# Fitting a minibinder to the helical face of YoeB

How can a small protein grip a surface where greasy side chains lie among charged and polar ones? It must cover the hydrophobic groups without stranding polar groups away from water. That is the problem posed by this largely helical site on the toxin YoeB from Bacteroidota.

Target sequence: MAKTIRWTTRSILDRTDIYKYWLNRNRSNAYSEKLEELFEKSAELISNYPHIGLQTNYRNVFSKVVKDYKIFYRVSSIEIQILRVWDTRQRPESMKLSR

Starting minibinder, 94 residues: NLFDEVDKILENIYSRIKSKNTKKEKKEAKKELLKEVKEKAVEGLPLSPEAKEEMKKILIDFINTAVGDSEKNRELYFKLAKQALREVVREDLQ

Predicted starting complex, target first:
Amino acid sequence: MAKTIRWTTRSILDRTDIYKYWLNRNRSNAYSEKLEELFEKSAELISNYPHIGLQTNYRNVFSKVVKDYKIFYRVSSIEIQILRVWDTRQRPESMKLSR
Amino acid sequence: NLFDEVDKILENIYSRIKSKNTKKEKKEAKKELLKEVKEKAVEGLPLSPEAKEEMKKILIDFINTAVGDSEKNRELYFKLAKQALREVVREDLQ
């Protein structure tokens, strides 16, 4: 049985920021829409295969690469929380994981 | 319920953005909406001060982003803002 995906507030804001970034940079929503689709499909994949990502230093927290981004997520007995969608080119020490 | 109240706040803001046709009207609506969010829109909700501040940030960002953008982009921003606001409520209730 696939686990329920719950996007944290911060991860939803990450998706919004990424959408706006590419829209402004490309002056077109085409890539922004493609990324949104890939994020949703990646969440679906994680729902079916919770340990597909690489384990991080945080207990039960994994990361999965999607284009230039990493999806950080926590696996629990009842759900999968998507914590962040992080640009892989930014310094990792500036990232904060949400609760 | 509280989720419905938060939905109604965002829906009211979105409808007021959509109803404006000229640049002048959009600029005036933006100013009015930002003032309302900062001063009163969320203050009566039974939520923590931290949750109210997060809601204000989400609503302000939505207003700044959606005013003047295409209908298709506004619908995406609305969908994501709605999800984010509902999650703020859910997280505050835990």

The binder lays its fourth helix along the site, with support from its third. All structures here are predictions, and effects on binding are computed from them rather than measured. Each variant is made from the running best and compared with it, and its replacements carry forward only if it ranks better.

## Around the target's central helix

In helix 3, binder Asp61 forms a salt bridge with target Lys20. What follows from Asp61→Asn, which keeps the shape but removes the charge?

The variant ranks worse than the start. Asn61 loses the bridge and only grazes target Leu13 and Thr16, suggesting that the negative charge is what makes aspartate useful here.

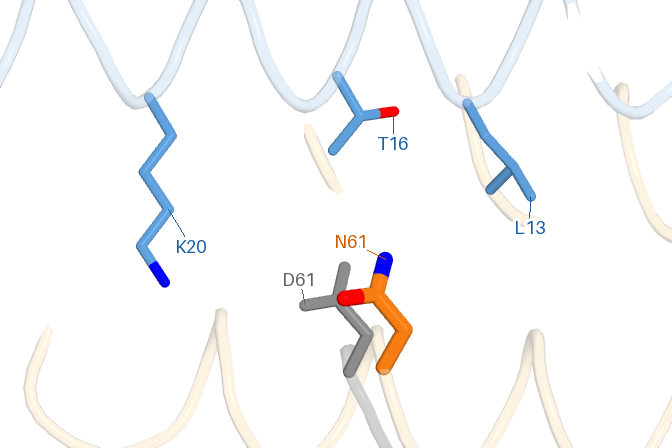
Asp61→Asn beside target Leu13, Thr16 and Lys20, with the old side chain gray, the new one orange and target residues blue. Only one of the repeated predictions is pictured each time, with dashes for its possible hydrogen bonds; the discussion ignores those that don't recur across predictions.

Binder Leu80, in helix 4, rests against target Ile12, Arg15 and Thr16. How does the interface respond to Leu80→Tyr?

Predicted binding is greatly reduced. The tyrosine touches target Thr16 and Tyr19 and hydrogen-bonds to Glu36, but binder Lys72 loses its salt bridge to target Glu33, and binder Asn73 and Tyr77 let go of Tyr19. The larger ring probably unsettles the helix around it.

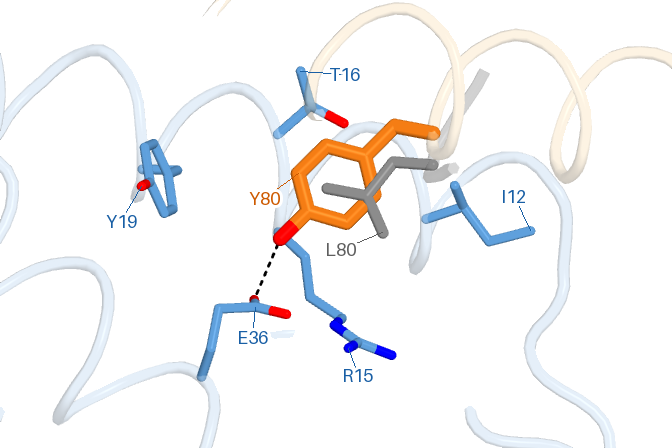
Leu80→Tyr among target Ile12, Arg15, Thr16, Tyr19 and Glu36.

One turn away, binder Tyr77 lies against target Tyr19 and Lys20. What does removing its hydroxyl with Tyr77→Phe do?

This variant ranks better and becomes the running best. Phe77 keeps both partners and adds target Leu23, although binder Leu80 slips off target Arg15. A plain ring may suit this patch because it has no hydroxyl to strip of water.

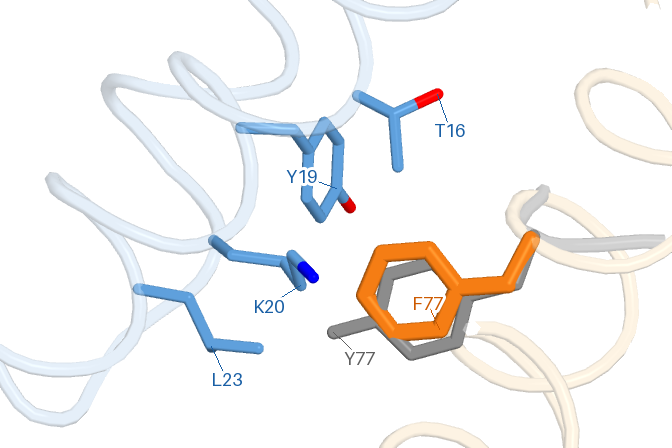
Tyr77→Phe with target Thr16, Tyr19, Lys20 and Leu23.

## A binder loop and the length of helix 4

Binder Glu43 sits in a loop with no lasting contact to the target. Does shortening it with Glu43→Asp matter?

Predicted binding is essentially unchanged, and Glu43 stays. Aspartate makes no stable contact either, as might be expected for a conservative replacement away from the interface.

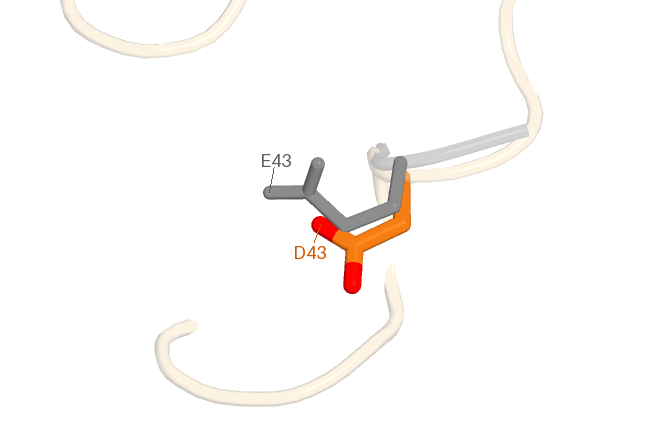
Glu43→Asp, with no target residue near enough to draw.

Binder Leu76 touches target Tyr19, while binder Glu87 lies along target Arg6, Thr8 and Thr9 and forms a salt bridge with the arginine. How does Leu76→Val/Glu87→Phe fare?

The pair is computed to be strongly unfavorable. Val76 still reaches Tyr19, and Phe87 meets target Trp7, Thr8 and Thr9, but the bridge is gone, as are the hydrogen bonds from binder Val88 and Glu91 to Thr9. Losing this polar network is a plausible cause, though neither replacement is tested alone.

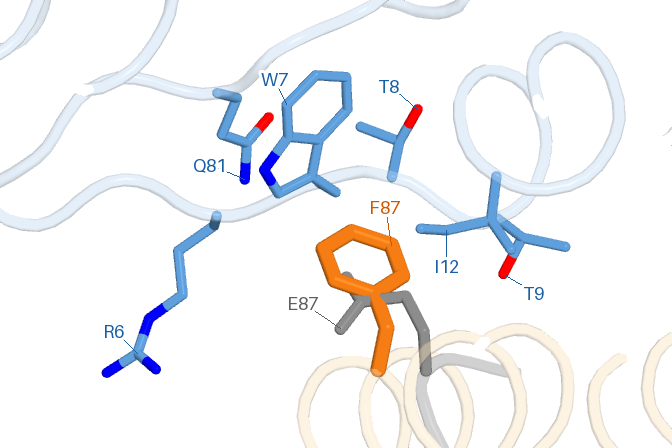
Glu87→Phe near target Arg6, Trp7, Thr8, Thr9 and Ile12.

Binder Glu87 pairs with target Arg6, which the binder's terminal Gln94 only brushes. What if Glu87→Arg/Gln94→Glu reverses the first charge and puts an acid at the tail?

The variant ranks far worse. It has no reliably predicted placement on the target, so its contacts cannot be read. Repulsion between binder Arg87 and target Arg6 is a reasonable guess.

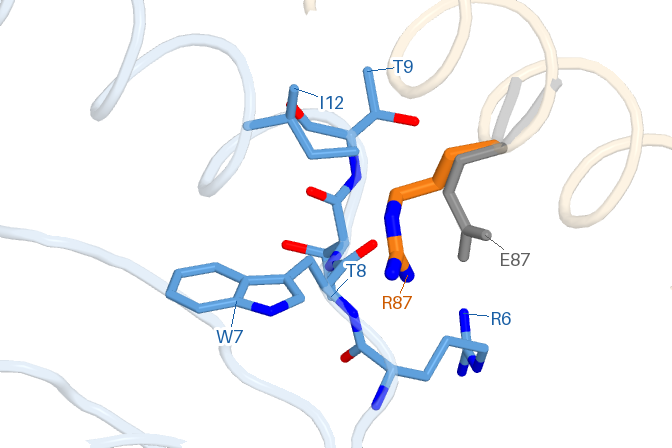
Glu87→Arg, laid onto the earlier design's pose, near target Arg6, Trp7, Thr8, Thr9 and Ile12.

Early in helix 4, binder Asn73 hydrogen-bonds to target Tyr19 and Asn29. What comes of Asn73→Val, whose side chain is nonpolar?

The replacement is expected to enhance affinity, and it joins Phe77 in the running best. Valine nestles against the same two residues, while binder Phe77 gains target Thr16 and binder Thr65 eases off target Lys20. The old hydrogen bonds may have offered little over bonds to water, making nonpolar packing the better trade.

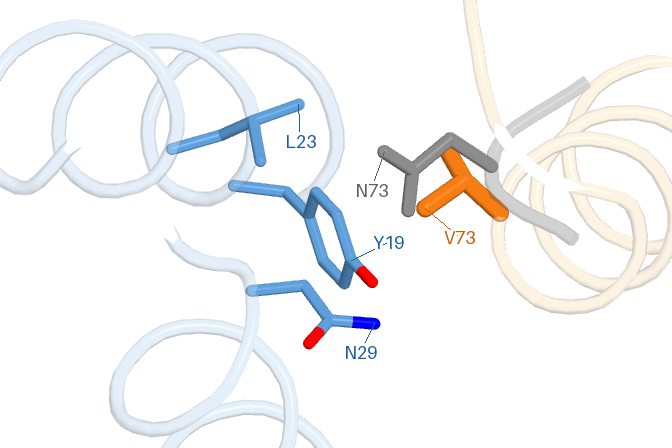
Asn73→Val with target Tyr19, Leu23 and Asn29.

## The flanks and center of the interface

Binder Thr65, in helix 3, now only skims target Lys20, and binder Gln83 leans on target Ile12. What do two aromatic rings bring in Thr65→Trp/Gln83→Phe?

Predicted binding is reduced. Trp65 covers target Lys20 and Leu23, but Phe83 hardly reaches Ile12, and binder Leu80 loses target Thr16. Added bulk may disturb the central packing, although the blame cannot be assigned to either ring.

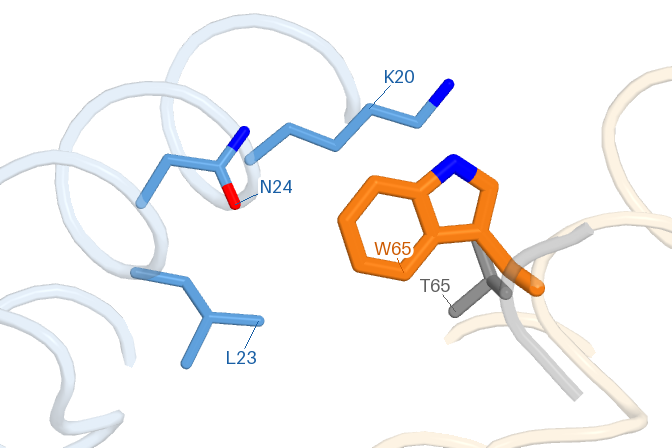
Thr65→Trp beside target Lys20, Leu23 and Asn24.

Near the end of helix 4, binder Glu91 hydrogen-bonds to both the backbone and side chain of target Thr9. How does Glu91→Leu compare?

It ranks worse. Leucine cannot make those bonds and merely grazes target Arg99. A backbone hydrogen bond to Thr9 also shifts from binder Val88 to Ala84. The carboxylate seems to hold this end of the helix in place.

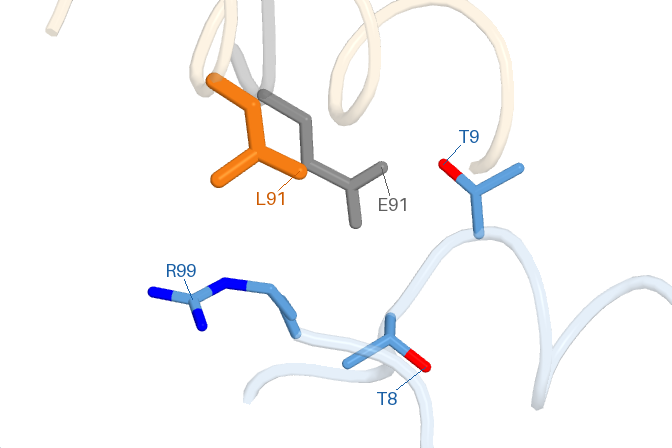
Glu91→Leu with target Thr8, Thr9 and Arg99.

Binder Phe77 now spans target Thr16, Tyr19 and Lys20. What happens with the small, polar side chain of Phe77→Ser?

The replacement is predicted to be severely damaging. Serine keeps no steady hold on the target, and new contacts from binder Val73 to target Leu23 and binder Leu76 to target Glu36 do not compensate. The position apparently needs enough nonpolar bulk to cross the gap.

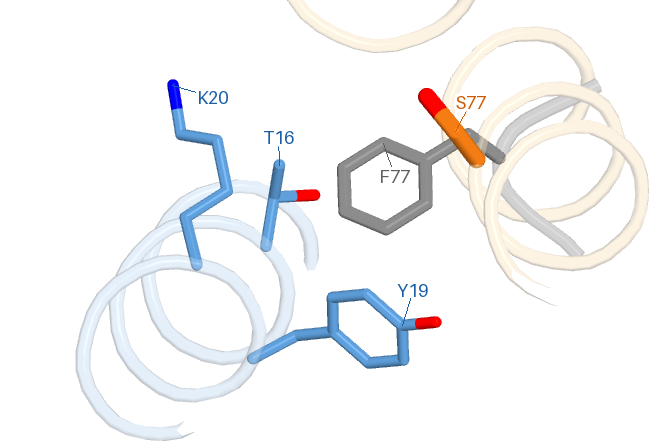
Phe77→Ser facing target Thr16, Tyr19 and Lys20.

Binder loop residue Asp69 lightly touches target Leu23, while binder Val88 sits against target Thr9 and forms a backbone hydrogen bond with it. Where does Asp69→Arg/Val88→His land?

It ranks about the same and is not carried forward. Arg69 contacts Leu23 and hydrogen-bonds to target Asn24, while His88 keeps the backbone bond but loses the packing. Gains and losses may cancel, or both may be minor.

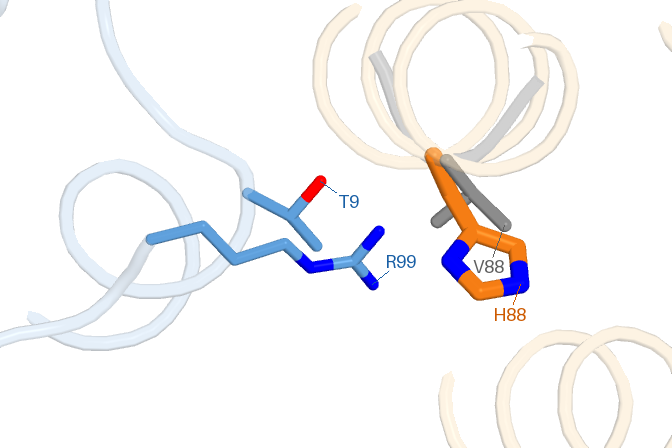
Val88→His near target Thr9 and Arg99.

## Opposite target Thr9 and Ile12

Binder Glu54, in helix 3, touches target Thr9, and binder Ala84, in helix 4, meets target Ile12. What is the effect of Glu54→Lys/Ala84→Val?

Together they are computed to be unfavorable. Lys54 loses touch with the target. Val84 reaches target Thr9, Ile12 and Leu13, yet binder Val88 loses its backbone bond to Thr9. Valine may wedge the surfaces apart, though the charge reversal could also contribute.

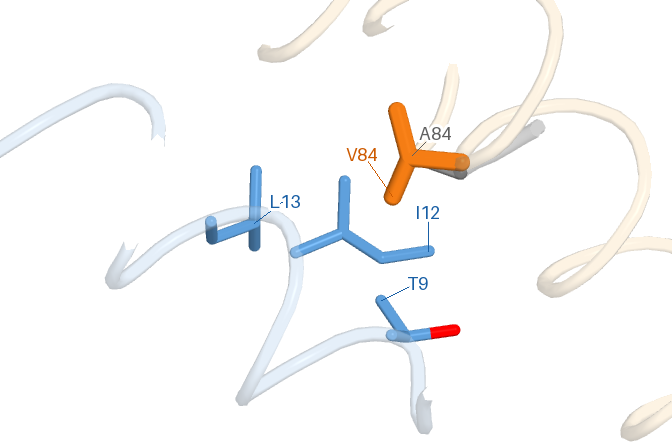
Ala84→Val with target Thr9, Ile12 and Leu13.

What about Ala84→Ile alone, putting a larger hydrophobic group where the binder's methyl meets target Ile12?

This variant ranks far worse, and no dependable arrangement of the complex emerges. The likeliest inference is that the helices approach too closely here to admit a large branched side chain.

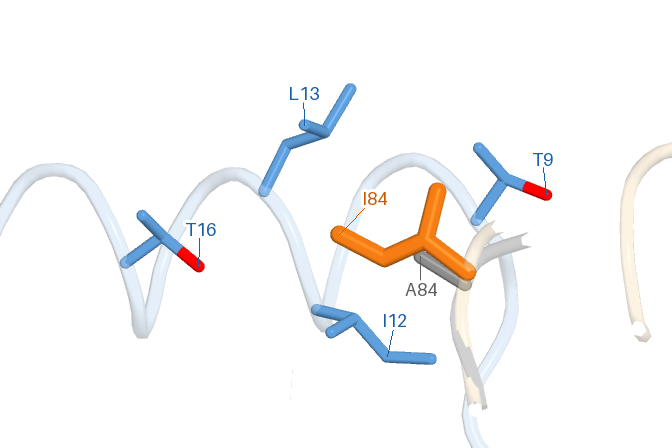
Ala84→Ile with target Thr9, Ile12, Leu13 and Thr16.

## Around target Tyr19

Binder Val73 contacts target Tyr19 and Asn29, and binder Leu76 also rests on Tyr19. How does the more polar pair Val73→Asn/Leu76→Glu do?

It is expected to reduce affinity. Asn73 hydrogen-bonds to Asn29 and touches target Leu23. Glu76 stays on Tyr19 but brings its negative charge near target Glu36. Asparagine has already ranked below valine at 73, so any added cost from that repulsion is uncertain.

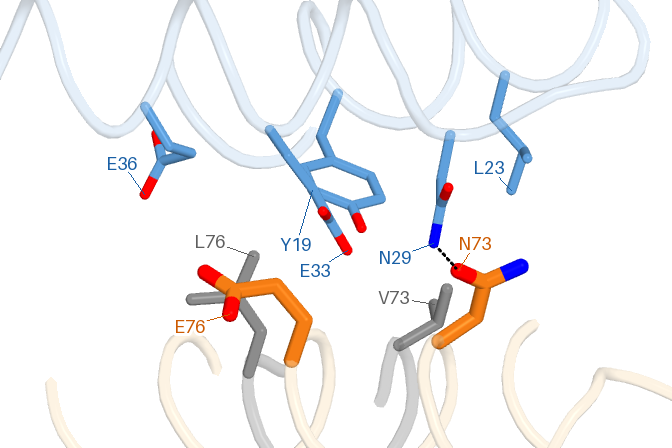
Val73→Asn/Leu76→Glu among target Tyr19, Leu23, Asn29, Glu33 and Glu36.

With binder Phe77 lying across target Thr16, Tyr19 and Lys20, what does the broader ring of Phe77→Trp do?

Predicted binding is sharply reduced. Tryptophan touches the same residues, and the only contact lost is between binder Glu87 and target Thr8. The contacts do not explain so large a drop, though the rigid indole may fit poorly.

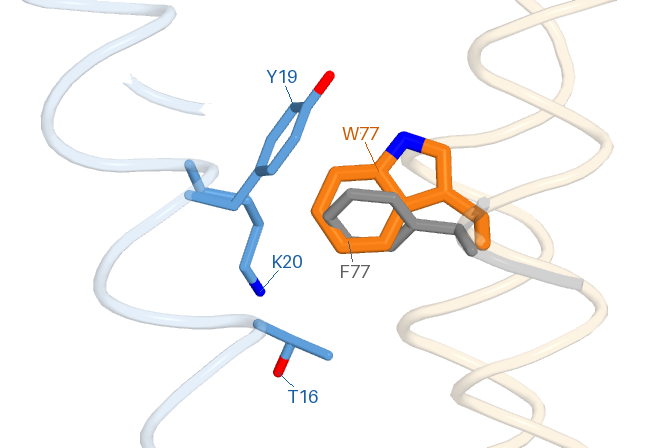
Phe77→Trp against target Thr16, Tyr19 and Lys20.

Phe77→Tyr/Asp92→Glu returns a hydroxyl to that same patch and lengthens a helix 4 acid that has no regular target partner. Which way does the ranking go?

The variant ranks worse. Tyr77 retains the ring's contacts, Glu92 remains unengaged, and binder Lys79 comes near the like charge of target Arg15. The result agrees with the earlier preference for phenylalanine over tyrosine, although Glu92 is not separately tested.

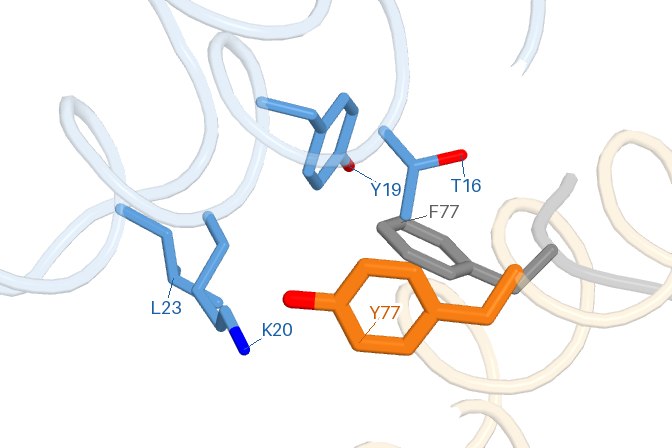
Phe77→Tyr with target Thr16, Tyr19, Lys20 and Leu23.

## From target Arg6 to Lys20

Binder Glu87 bridges to target Arg6 and touches Thr8 and Thr9, while binder Arg90 lies against Arg6 despite their like charges. What if Glu87→Leu/Arg90→Phe makes both hydrophobic?

The pair is predicted to be highly damaging, leaving the binder's position too uncertain to describe. Any relief from repulsion is probably outweighed by removing the salt bridge. Every variant lacking Glu87 ranks far worse, but each also carries another replacement.

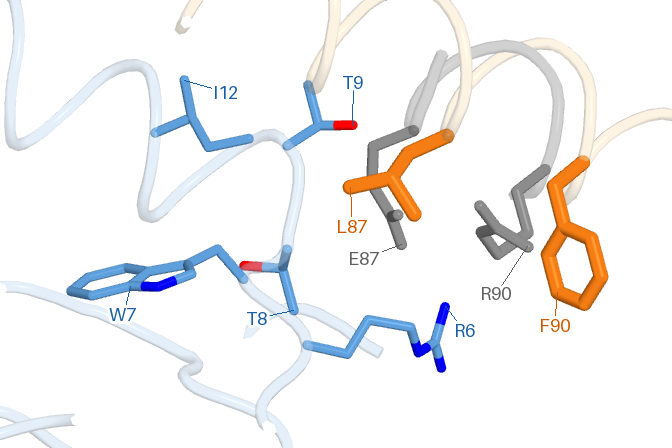
Glu87→Leu/Arg90→Phe near target Arg6, Trp7, Thr8, Thr9 and Ile12.

Binder Asp69 just reaches target Leu23, and binder Phe77 covers target Thr16, Tyr19 and Lys20. What results from a neutral loop residue and a flexible chain in Asp69→Gln/Phe77→Met?

Predicted binding is improved, and both replacements enter the running best. Gln69 still only brushes Leu23, and Met77 settles on Tyr19 alone. Binder Ile58 gains target Leu13, binder Thr65 gains Lys20, and binder Val73 trades Tyr19 for Leu23. Methionine's flexibility may let its neighbors seat better, but removing the loop charge could matter too.

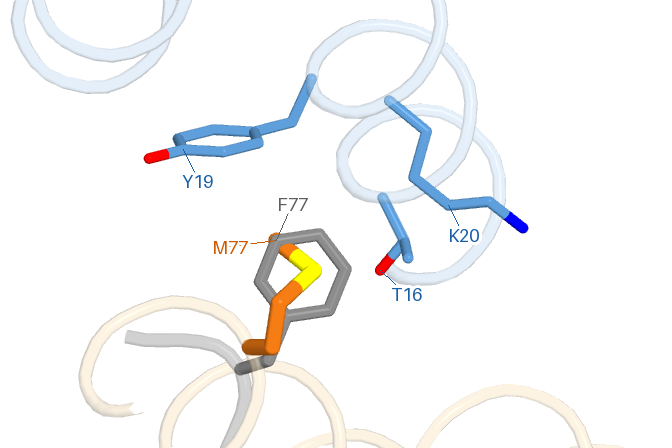
Phe77→Met beside target Thr16, Tyr19 and Lys20.

Binder Thr65 once again rests on target Lys20. How does the long, positive side chain of Thr65→Arg fare?

It is computed to be very unfavorable, so threonine stays. No trustworthy complex is predicted, but arginine might repel Lys20 or compete with it for binder Asp61.

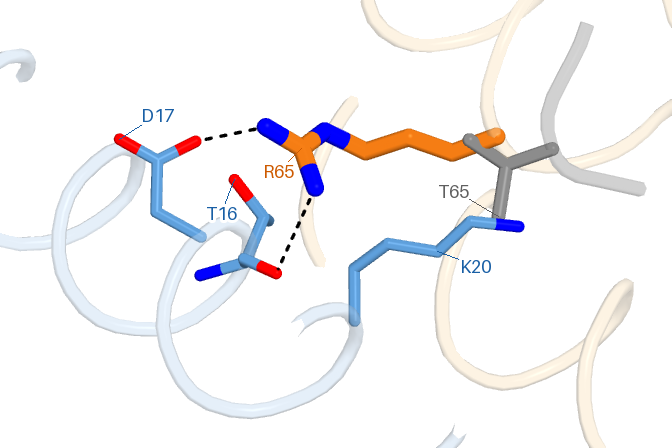
Thr65→Arg near target Thr16, Asp17 and Lys20.

## The whole interface

The best design overall carries Asp69→Gln/Asn73→Val/Tyr77→Met and ranks far better than the start, with a confidently predicted interface.

Its sequence: NLFDEVDKILENIYSRIKSKNTKKEKKEAKKELLKEVKEKAVEGLPLSPEAKEEMKKILIDFINTAVGQSEKVRELMFKLAKQALREVVREDLQ

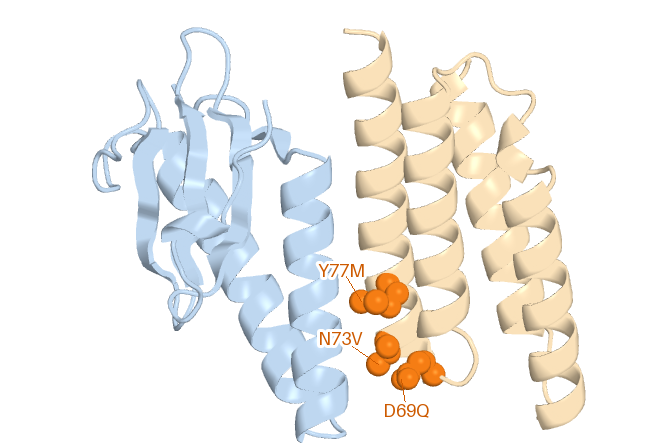
The final complex, with the target pale blue, the binder pale orange and side chains that differ from the start as orange spheres.

The predictions favor a nonpolar stripe of moderately sized side chains along binder helix 4. Val73 meets target Leu23 and Asn29, Leu76 and Met77 meet target Tyr19, and Leu80 and a small Ala84 meet target Ile12. At binder position 77, phenylalanine ranks above tyrosine and far above serine or tryptophan, while methionine does best in company with Gln69.

Around that stripe, they favor matched polar groups: binder Asp61 for target Lys20, binder Glu91 for target Thr9 and, on the evidence of paired replacements, binder Glu87 for target Arg6. They argue against removing those acids, placing arginine at binder position 65, or adding bulk at 80 and 84, even where a larger side chain reaches new partners.